Target, a LysR family transcriptional regulator from Serratia: MKLKLNAQPRLPSLKALHTFEVAARCASFTEAAEALNVTLGAVSRQIRHLENELGVELFHRKGNAVTLNETGKRLATDVTRALTLLQKASDRVRPDNSKG

Starting antibody Fv: VH: EVQLLESGGRLVQPGGSLTLSCAASGFITYLNRLSWLRQAPGKGLEWVSGISYLGDITYYAASVKGRFTISRDNSKNTLYLQMNSLTADDTAVYYCAKHFVVSPGGYYLNYWGQGTLVTVSS VL: DIQMTQSPSTLSASVGDRVNITCRASQSIGNYLAWYQQKPGKAPKFLMYKASKLRTGVPSRFSGSGSGTEFTLTISSLQPDDFATYYCQHNDDSSSTFGQGTKVEIK

Computed backbone of the complex, before any changes:
Amino acid sequence: MKLKLNAQPRLPSLKALHTFEVAARCASFTEAAEALNVTLGAVSRQIRHLENELGVELFHRKGNAVTLNETGKRLATDVTRALTLLQKASDRVRPDNSKG
Amino acid sequence: EVQLLESGGRLVQPGGSLTLSCAASGFITYLNRLSWLRQAPGKGLEWVSGISYLGDITYYAASVKGRFTISRDNSKNTLYLQMNSLTADDTAVYYCAKHFVVSPGGYYLNYWGQGTLVTVSS
Amino acid sequence: DIQMTQSPSTLSASVGDRVNITCRASQSIGNYLAWYQQKPGKAPKFLMYKASKLRTGVPSRFSGSGSGTEFTLTISSLQPDDFATYYCQHNDDSSSTFGQGTKVEIK
């Protein structure tokens, strides 16, 4: 008996996950915006998009500070590993880049 | 809010050993690449060693390779530099620094500690 | 390995002067170059990356130009807070190289 599988499990936007991973390792959303070469508003918008897709908050938003909550820390660890794997897989299929 | 605090610098004799520590806060330490740098009195900056965020890949300047070992304890948010076979050329202020990674390929150093002085003298 | 050479080694200037500092790479590094400012007894401060992009909070009197092998840091109107030593840096994923520094002194 096959389980009631809808196509594949829904995945969050890759752009939102990438933005989230960068924001998680940076000291602030301003630093993340610099690292991604986007506006602070774009970072905030992608984070909100991810939170909406997942149905959870990932950051504490107290006063002027925005810091990862415990759910966010767990997701960041997993997302960092997943994106590293995707990067390695992508690099394997690229033309020879041994010349740097 | 970002803080990097080096410690362990002191006077040691040539041929001696020393371990430096760097306590990190204000960012998720275990998601970040970290480095040690140094500056001899009156001289310029020199990168010494770097370590990946998981600790599985380490890098060394030629001047210290084989003598120095970088490591990290992510449960303590702490970076280490074990220094062996020290010589007078290793006398410097040692800095811990956090990387700011700009894709593609930019590995800049956006936060630095205040440094800890290592003096190698007889 | 890539070597970074700065010039001049020392520069004397007055408040209000335009100051130019040059950094030359031994081979092309595209725009993968950063600038740092260091005052005596203090850790370096990160100023600029990708040759010309200012870190948030750095005054707009600082600007950068260049690509390939030759780069320039410009301070358009020197302020008292700008007397310091400036370093250029190139980094790839396995190593980092700094120029030897340019000290900007009060005339």

The site is mostly helical. One stretch of the target runs from Glu21 through Arg25 to Glu31, Glu34 and Ala35, and another from Lys73 through Thr80 to Asp91. Loop residues such as Asn37, Leu68 and Lys99 also contribute.

Antibody residues are marked VH or VL and numbered sequentially along each chain; unmarked residues are the target's. Each round modifies the incumbent, the best design so far, and is compared with it. All structures and outcomes here are computed predictions, untested by experiment.

## Round 1: CDR-L2

What is the expected effect of VL Lys53 to Arg?

Result: It is expected to enhance binding, and becomes the incumbent. The lysine hydrogen-bonds to Asn37, whereas the arginine rests against it. The broad guanidinium group may offer a better surface, though the contacts alone don't explain the gain.

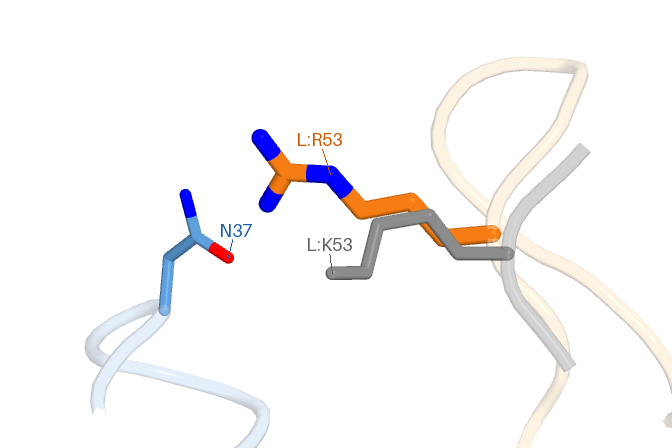
VL Lys53 to Arg beside Asn37, with the old side chain gray, the new one orange and target residues blue. Each close-up shows one of several predicted models, with close polar atoms joined by dashes; the discussion ignores those that don't recur across predictions.

## Round 2: CDR-H1 and two light-chain loops

Does binding get better or worse with VH Tyr30 to Lys, VH Leu31 to Ile, VL Gly30 to Ser and VL Arg53 to Met?

Result: Much worse, by the prediction, so the incumbent stays. The variant has no reliable placement on the target. In the incumbent, VH Leu31 lies against Ala24 and Arg25, and VL Arg53 against Asn37. Disturbing either could matter, but the replacements can't be separated.

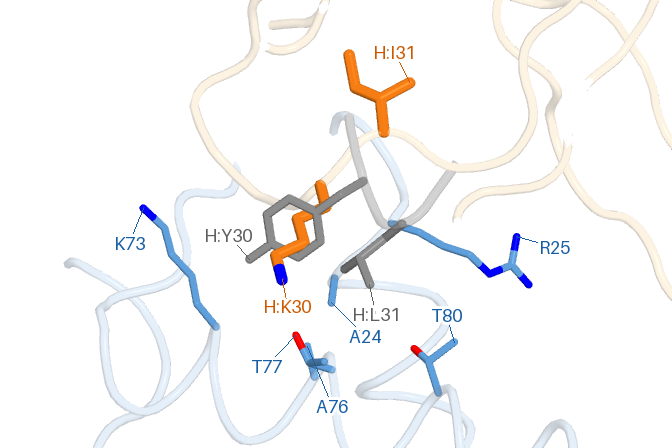
VH Leu31 to Ile and Tyr30 to Lys, overlaid on the earlier pose near Ala24, Arg25, Lys73 and Thr77.

## Round 3: CDR-H1 and CDR-L2

How would VH Phe27 to Tyr with VL Arg53 to Gln change engagement?

Result: Predicted engagement weakens sharply, and the pair is dropped. No trustworthy pose emerges. The added hydroxyl may crowd the spot where VH Phe27 meets Ala27, or the shorter glutamine may serve Asn37 poorly.

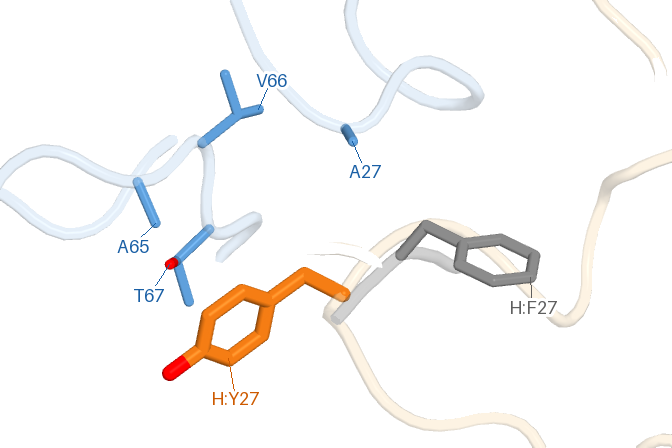
VH Phe27 to Tyr, overlaid on the earlier pose near Ala27 and Val66.

## Round 4: CDR-H2 and CDR-H3

What affinity change is expected from VH Gly55 to Glu with VH Phe100 to Trp?

Result: A predicted increase, and both are kept. VH Phe100 lies against Glu31, Glu34 and Ala35. Tryptophan holds the last two and, having a ring NH, hydrogen-bonds to the Glu31 backbone. VH Tyr111 gains a hydrogen bond to Glu31 as VH Lys98 loses its salt bridge there. Neither residue at VH 55 makes steady contact, so tryptophan is the likelier contributor, though it isn't tested alone.

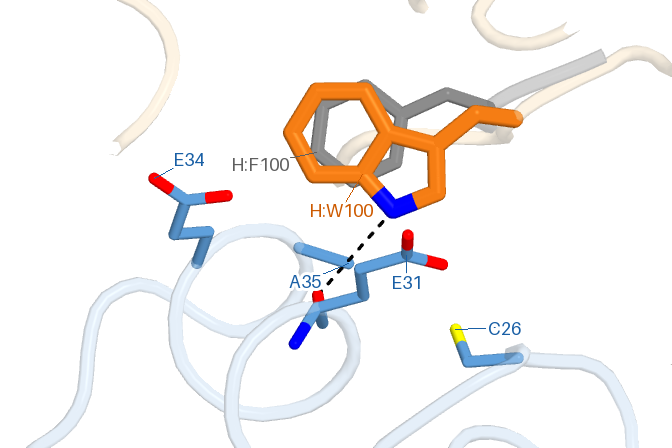
VH Phe100 to Trp among Glu31, Glu34 and Ala35.

## Round 5: CDR-H1

Does VH Asn32 to Val affect binding?

Result: It seems to: predicted binding weakens, and the asparagine stays. Its amide hydrogen-bonds to the backbone of Arg25. Valine can lean on Arg25 but has no polar group, which probably accounts for the loss.

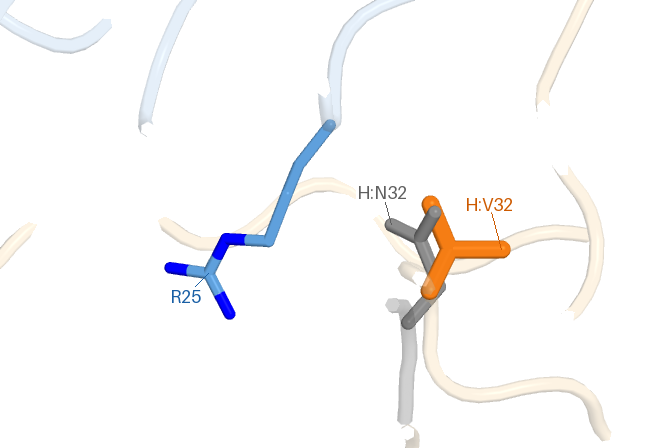
VH Asn32 to Val beside Arg25.

## Round 6: CDR-H1 and CDR-H2

Do VH Ile28 to Leu, Tyr30 to Ala, Leu31 to Phe and Leu54 to Phe favour or disfavour binding?

Result: They strongly disfavour modelled binding and are discarded. The complex has no dependable arrangement. In the incumbent, VH Ile28, Leu31 and Leu54 meet Leu68, Ala24 and Thr80 respectively, so reshaping all three may spoil a close fit.

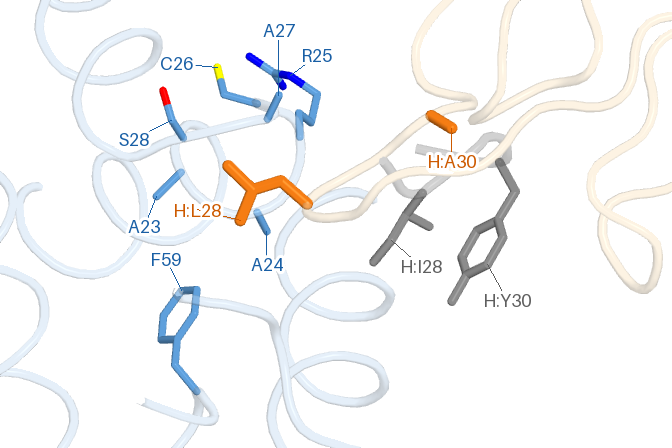
VH Ile28 to Leu and Tyr30 to Ala, overlaid on the earlier pose near Ala24, Arg25 and Ala27.

## Round 7: CDR-H2 and CDR-H3

What should we expect from VH Tyr53 to Gln, Val101 to Leu and Gly105 to Tyr?

Result: Enhanced binding is predicted, giving a new incumbent. VH Val101 only grazes Arg25 and Ala35, while the longer leucine settles against Arg25. VH Tyr105 brushes Gln87 and Asp91, where glycine had no steady contact. VH Gln53 gives up the tyrosine's packing on Thr80 and hydrogen bond to Thr84, so the CDR-H3 replacements may be outweighing a local loss.

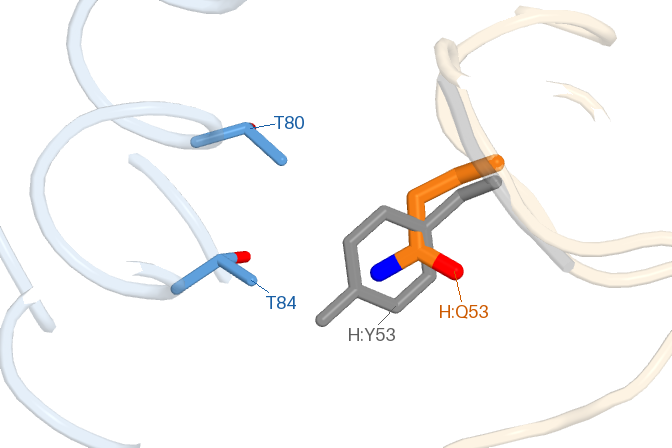
VH Tyr53 to Gln near Thr80 and Thr84.

## Round 8: Heavy-chain loops and VL framework

Is binding better or worse with VH Ile28 to Tyr, VH Trp100 to Asn, VH Tyr111 to Phe and VL Tyr49 to Glu?

Result: Far worse, as modelled, and none is kept. No credible pose is found. The set removes the VH Trp100 ring from Glu34 and Ala35, deletes the VH Tyr111 hydroxyl that bonds to Glu31, and puts a negative charge near Glu34. Any of these could hurt.

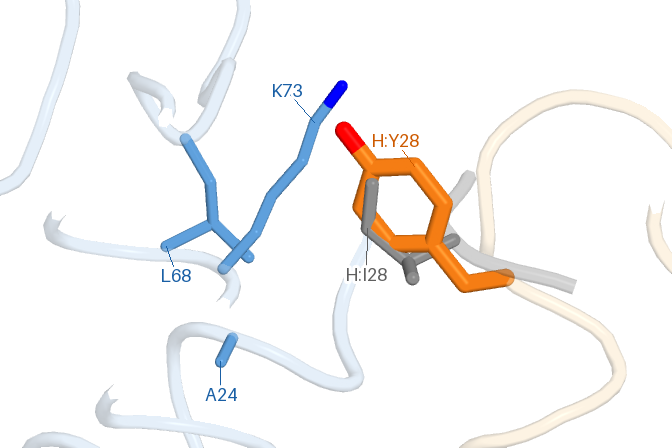
VH Ile28 to Tyr near Leu68 and Lys73.

## Round 9: CDR-H1 and CDR-H3

How would VH Tyr30 to His, Leu31 to Ile and Ser103 to Val alter engagement?

Result: They weaken predicted engagement, so the incumbent stands. VH His30 hydrogen-bonds to Thr77, which tyrosine only skims, and VH Val103 reaches His18 and the Ala35 backbone. VH Ile31 keeps Ala24 but trades Ala76 for Arg25 and Thr80, and VL Arg53 leaves Asn37. These largely richer contacts don't explain the decline.

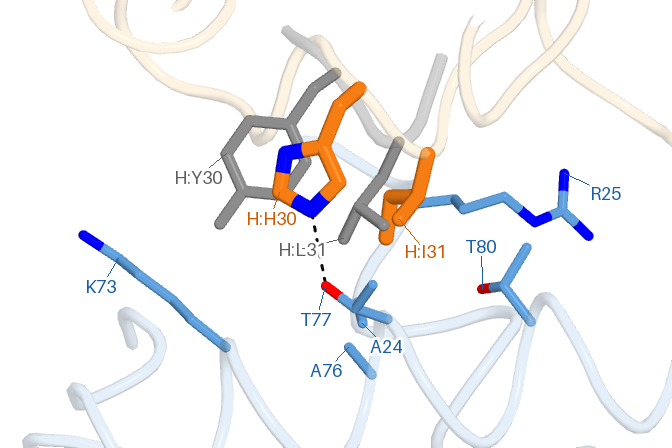
VH Leu31 to Ile and Tyr30 to His near Ala24, Arg25, Thr77 and Thr80.

## Round 10: CDR-H1 and CDR-H3

What happens to affinity with VH Ile28 to Leu, Leu31 to Ala and Asn110 to Leu?

Result: A large predicted decrease, and the set is dropped. The binder's position becomes uncertain. Alanine may be too small to span Ala24 and Ala76 as VH Leu31 does, but the changes beside Leu68 and Glu31 could also be responsible.

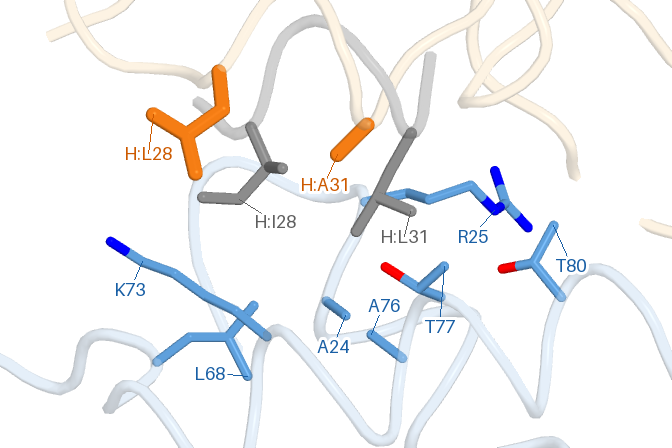
VH Leu31 to Ala and Ile28 to Leu near Ala24, Leu68 and Ala76.

## Round 11: CDR-H2, CDR-H3 and CDR-L2

Do VH Gln53 to Arg, VH Pro104 to Arg, VL Ser52 to Thr and VL Leu54 to Val affect binding?

Result: They seem to: modelled binding improves, and all four join the incumbent. The arginines replace glancing contacts with salt bridges, VH Arg53 to Glu21 and VH Arg104 to Asp91. VH Arg53 also lies against Thr80, though close to the like-charged Arg25. VH Leu101 gains a backbone hydrogen bond to Arg25, while VL Arg55 loses a salt bridge to Glu31. The two VL replacements show no change in their own contacts, so the new charge pairs are the plausible explanation.

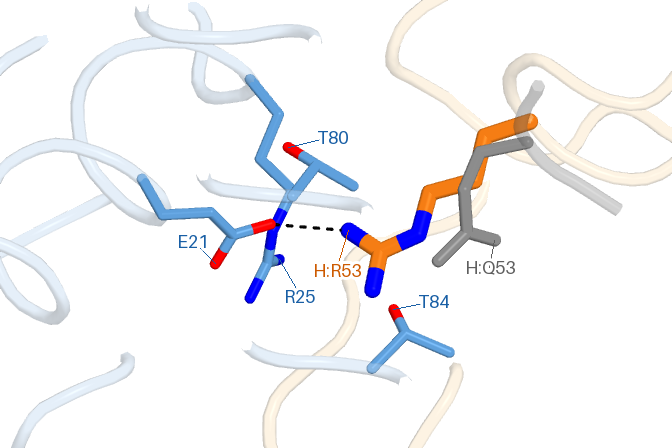
VH Gln53 to Arg among Glu21, Arg25 and Thr80.

## Round 12: CDR-H3 and CDR-L1

Does VH Leu101 to Pro with VL Ile29 to Glu favour binding or disfavour it?

Result: The pair disfavours predicted binding and is rejected. Proline touches Arg25 and Cys26, but it lacks a backbone NH, and the leucine's hydrogen bond to Arg25 disappears. VH Leu31 also loses Ala24 and Arg25. VL 29 has no steady contact either way, though an indirect effect is possible.

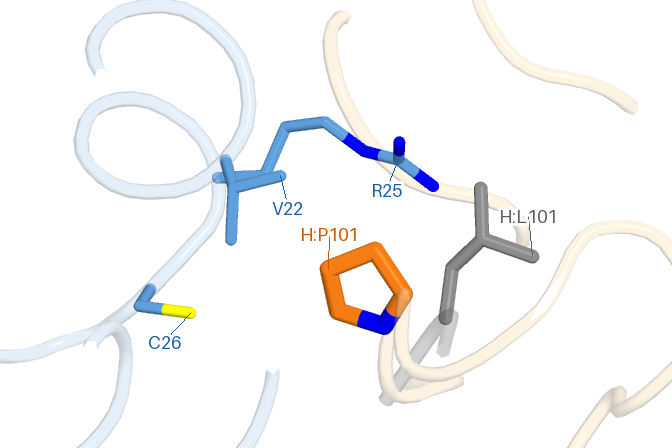
VH Leu101 to Pro near Arg25 and Cys26.

## Round 13: CDR-H3

What effect is expected from VH Val102 to Leu?

Result: Essentially none on predicted binding, so valine stays. Both side chains rest on Ala35, suggesting that the extra carbon adds little. New contacts between VL His90 and Lys99 bring no evident benefit.

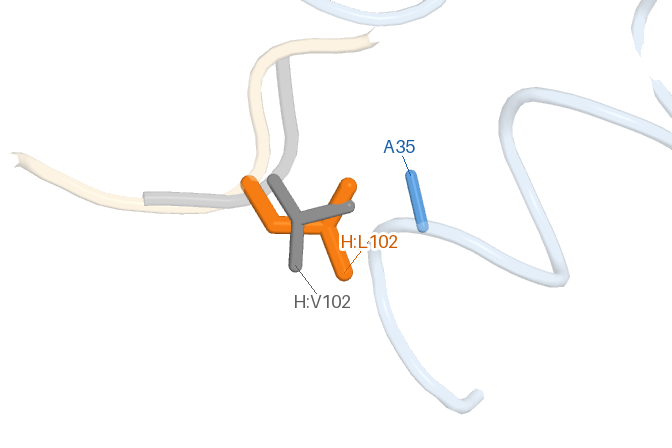
VH Val102 to Leu beside Ala35.

## Round 14: CDR-H3

With VH Tyr111 to Lys, does the antibody's hold on the target tighten or loosen?

Result: It is predicted to loosen, and tyrosine is retained. Its ring lies against Glu31 and its hydroxyl bonds to it. Lysine, despite its complementary charge, makes no steady contact. VH Lys98, Trp100 and Asn110 take up contacts with Glu31, apparently without making up the loss.

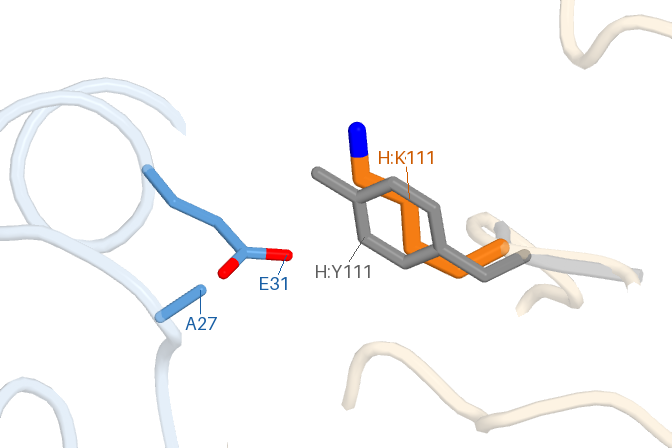
VH Tyr111 to Lys near Ala27 and Glu31.

## Round 15: CDR-H1 and CDR-L3

How would VH Tyr30 to Phe, VL Ser94 to Tyr and VL Ser95 to Pro change engagement?

Result: Engagement weakens in the prediction, and the incumbent holds. VH Phe30 sits more firmly on Thr77 than tyrosine does, and neither VL position has steady target contact before or after. The contacts offer no clear reason.

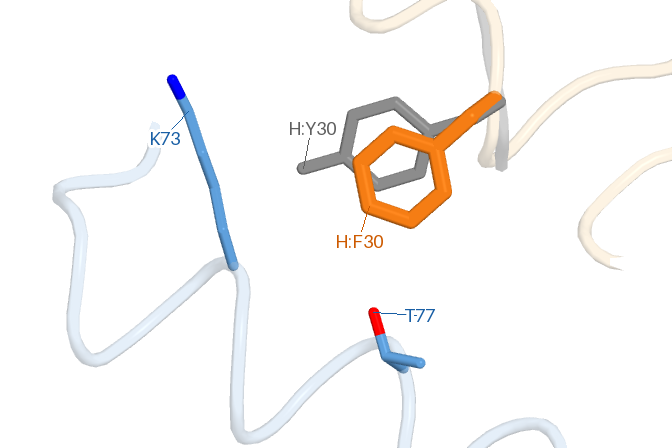
VH Tyr30 to Phe near Lys73 and Thr77.

## Round 16: CDR-H3 and two light-chain loops

What affinity change is expected with VH Leu101 to Gly, VL Gly30 to Ala, VL Tyr32 to Asn and VL Arg55 to Leu?

Result: A predicted decrease, so none carries forward. VH Gly101 keeps the backbone hydrogen bond to Arg25 but has no side chain to lay against it. VL Leu55 touches Glu34 without the arginine's salt bridge. Either loss could matter, while VL 30 and 32 make no steady contact.

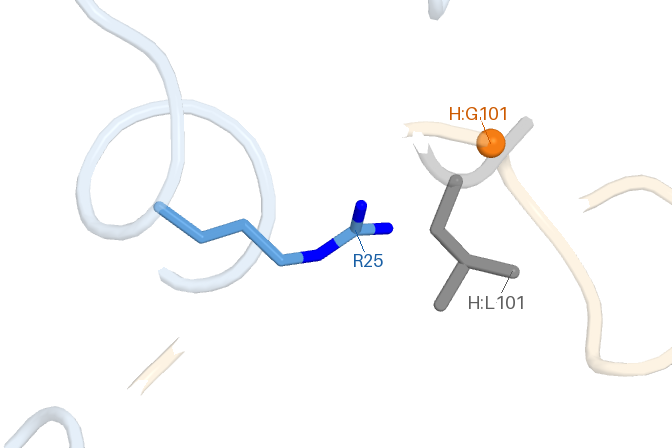
VH Leu101 to Gly beside Arg25.

## Round 17: CDR-H1

Does VH Leu31 to Tyr with VH Asn32 to Trp affect binding?

Result: It seems to: predicted binding weakens greatly, and both are discarded. No convincing pose remains. Two large rings may not fit where VH Leu31 nestles against Ala24, Arg25 and Ala76 and VH Asn32 bonds to the Arg25 backbone.

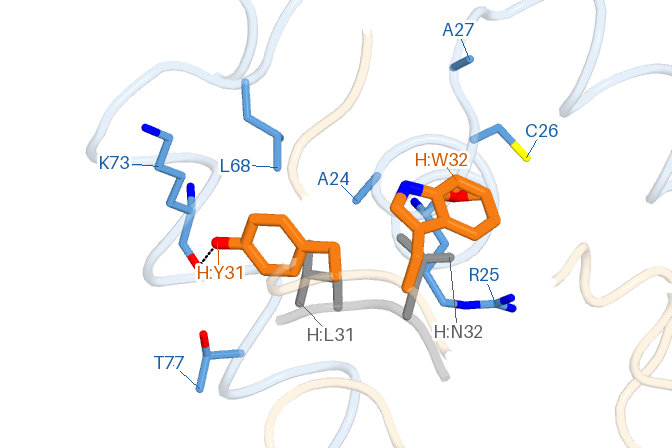
VH Leu31 to Tyr and Asn32 to Trp near Ala24 and Arg25.

## Round 18: CDR-H3

Does VH Trp100 to Tyr favour or disfavour binding?

Result: It disfavours computed binding, so tryptophan stays. Tyrosine touches Glu31 and Ala35 and hydrogen-bonds to Glu34 and the Ala35 backbone. Tryptophan's broader ring, spread over Glu34 and Ala35, may be worth more than those added bonds.

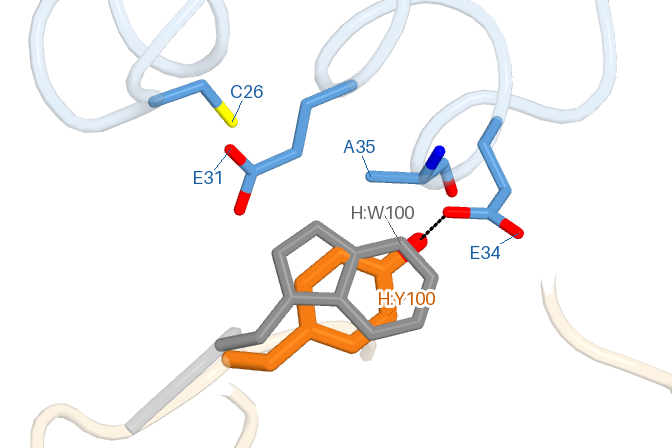
VH Trp100 to Tyr among Glu31, Glu34 and Ala35.

## The final design

The best design is the incumbent from round 11: VH: EVQLLESGGRLVQPGGSLTLSCAASGFITYLNRLSWLRQAPGKGLEWVSGISRLEDITYYAASVKGRFTISRDNSKNTLYLQMNSLTADDTAVYYCAKHWLVSRYGYYLNYWGQGTLVTVSS VL: DIQMTQSPSTLSASVGDRVNITCRASQSIGNYLAWYQQKPGKAPKFLMYKATRVRTGVPSRFSGSGSGTEFTLTISSLQPDDFATYYCQHNDDSSSTFGQGTKVEIK

It carries VH Arg53, Glu55, Trp100, Leu101, Arg104 and Tyr105, with VL Thr52, Arg53 and Val54. Its predicted binding is far better than the starting design's, and its modelled interface is moderately confident. VH Glu55 now forms a salt bridge with Arg81, and VH Tyr105 lies against Lys99.

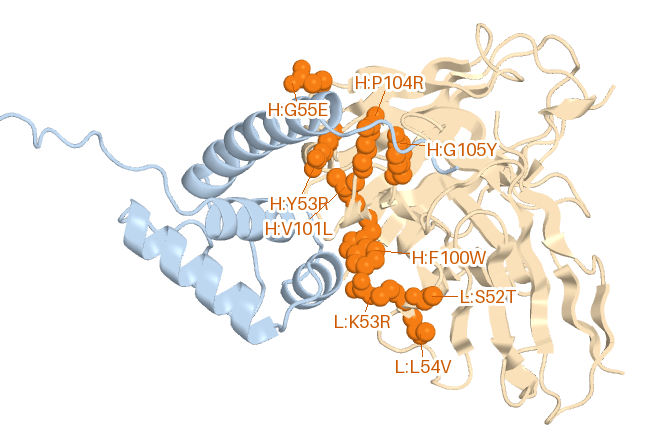
The final complex, with the target pale blue, the binder pale orange and side chains that differ from the start as orange spheres.

## What this target wants

Around Ala24 and Arg25, the predictions favour leucine at VH 31 and VH 101, with the backbone hydrogen bonds to Arg25 from VH Asn32 and Leu101 intact. Along Glu31, Glu34 and Ala35, they favour tryptophan at VH 100, tyrosine at VH 111 and an aliphatic residue at VH 102, where valine and leucine do about equally well. VL Tyr49, Arg55 and Thr56 support Glu34, and VL 53 prefers arginine to lysine.

Complementary charges also appear in the favoured design: VH Arg53 for Glu21, VH Arg104 for Asp91 and VH Glu55 for Arg81, though each arrives alongside other replacements.

The predictions argue against valine at VH 32, tyrosine at VH 100 and lysine at VH 111. They also suggest caution throughout CDR-H1 and at VH Leu101, since every variant that alters these fares worse, mostly in combinations that leave the cause open. Extra contacts alone do not reliably improve predicted binding here.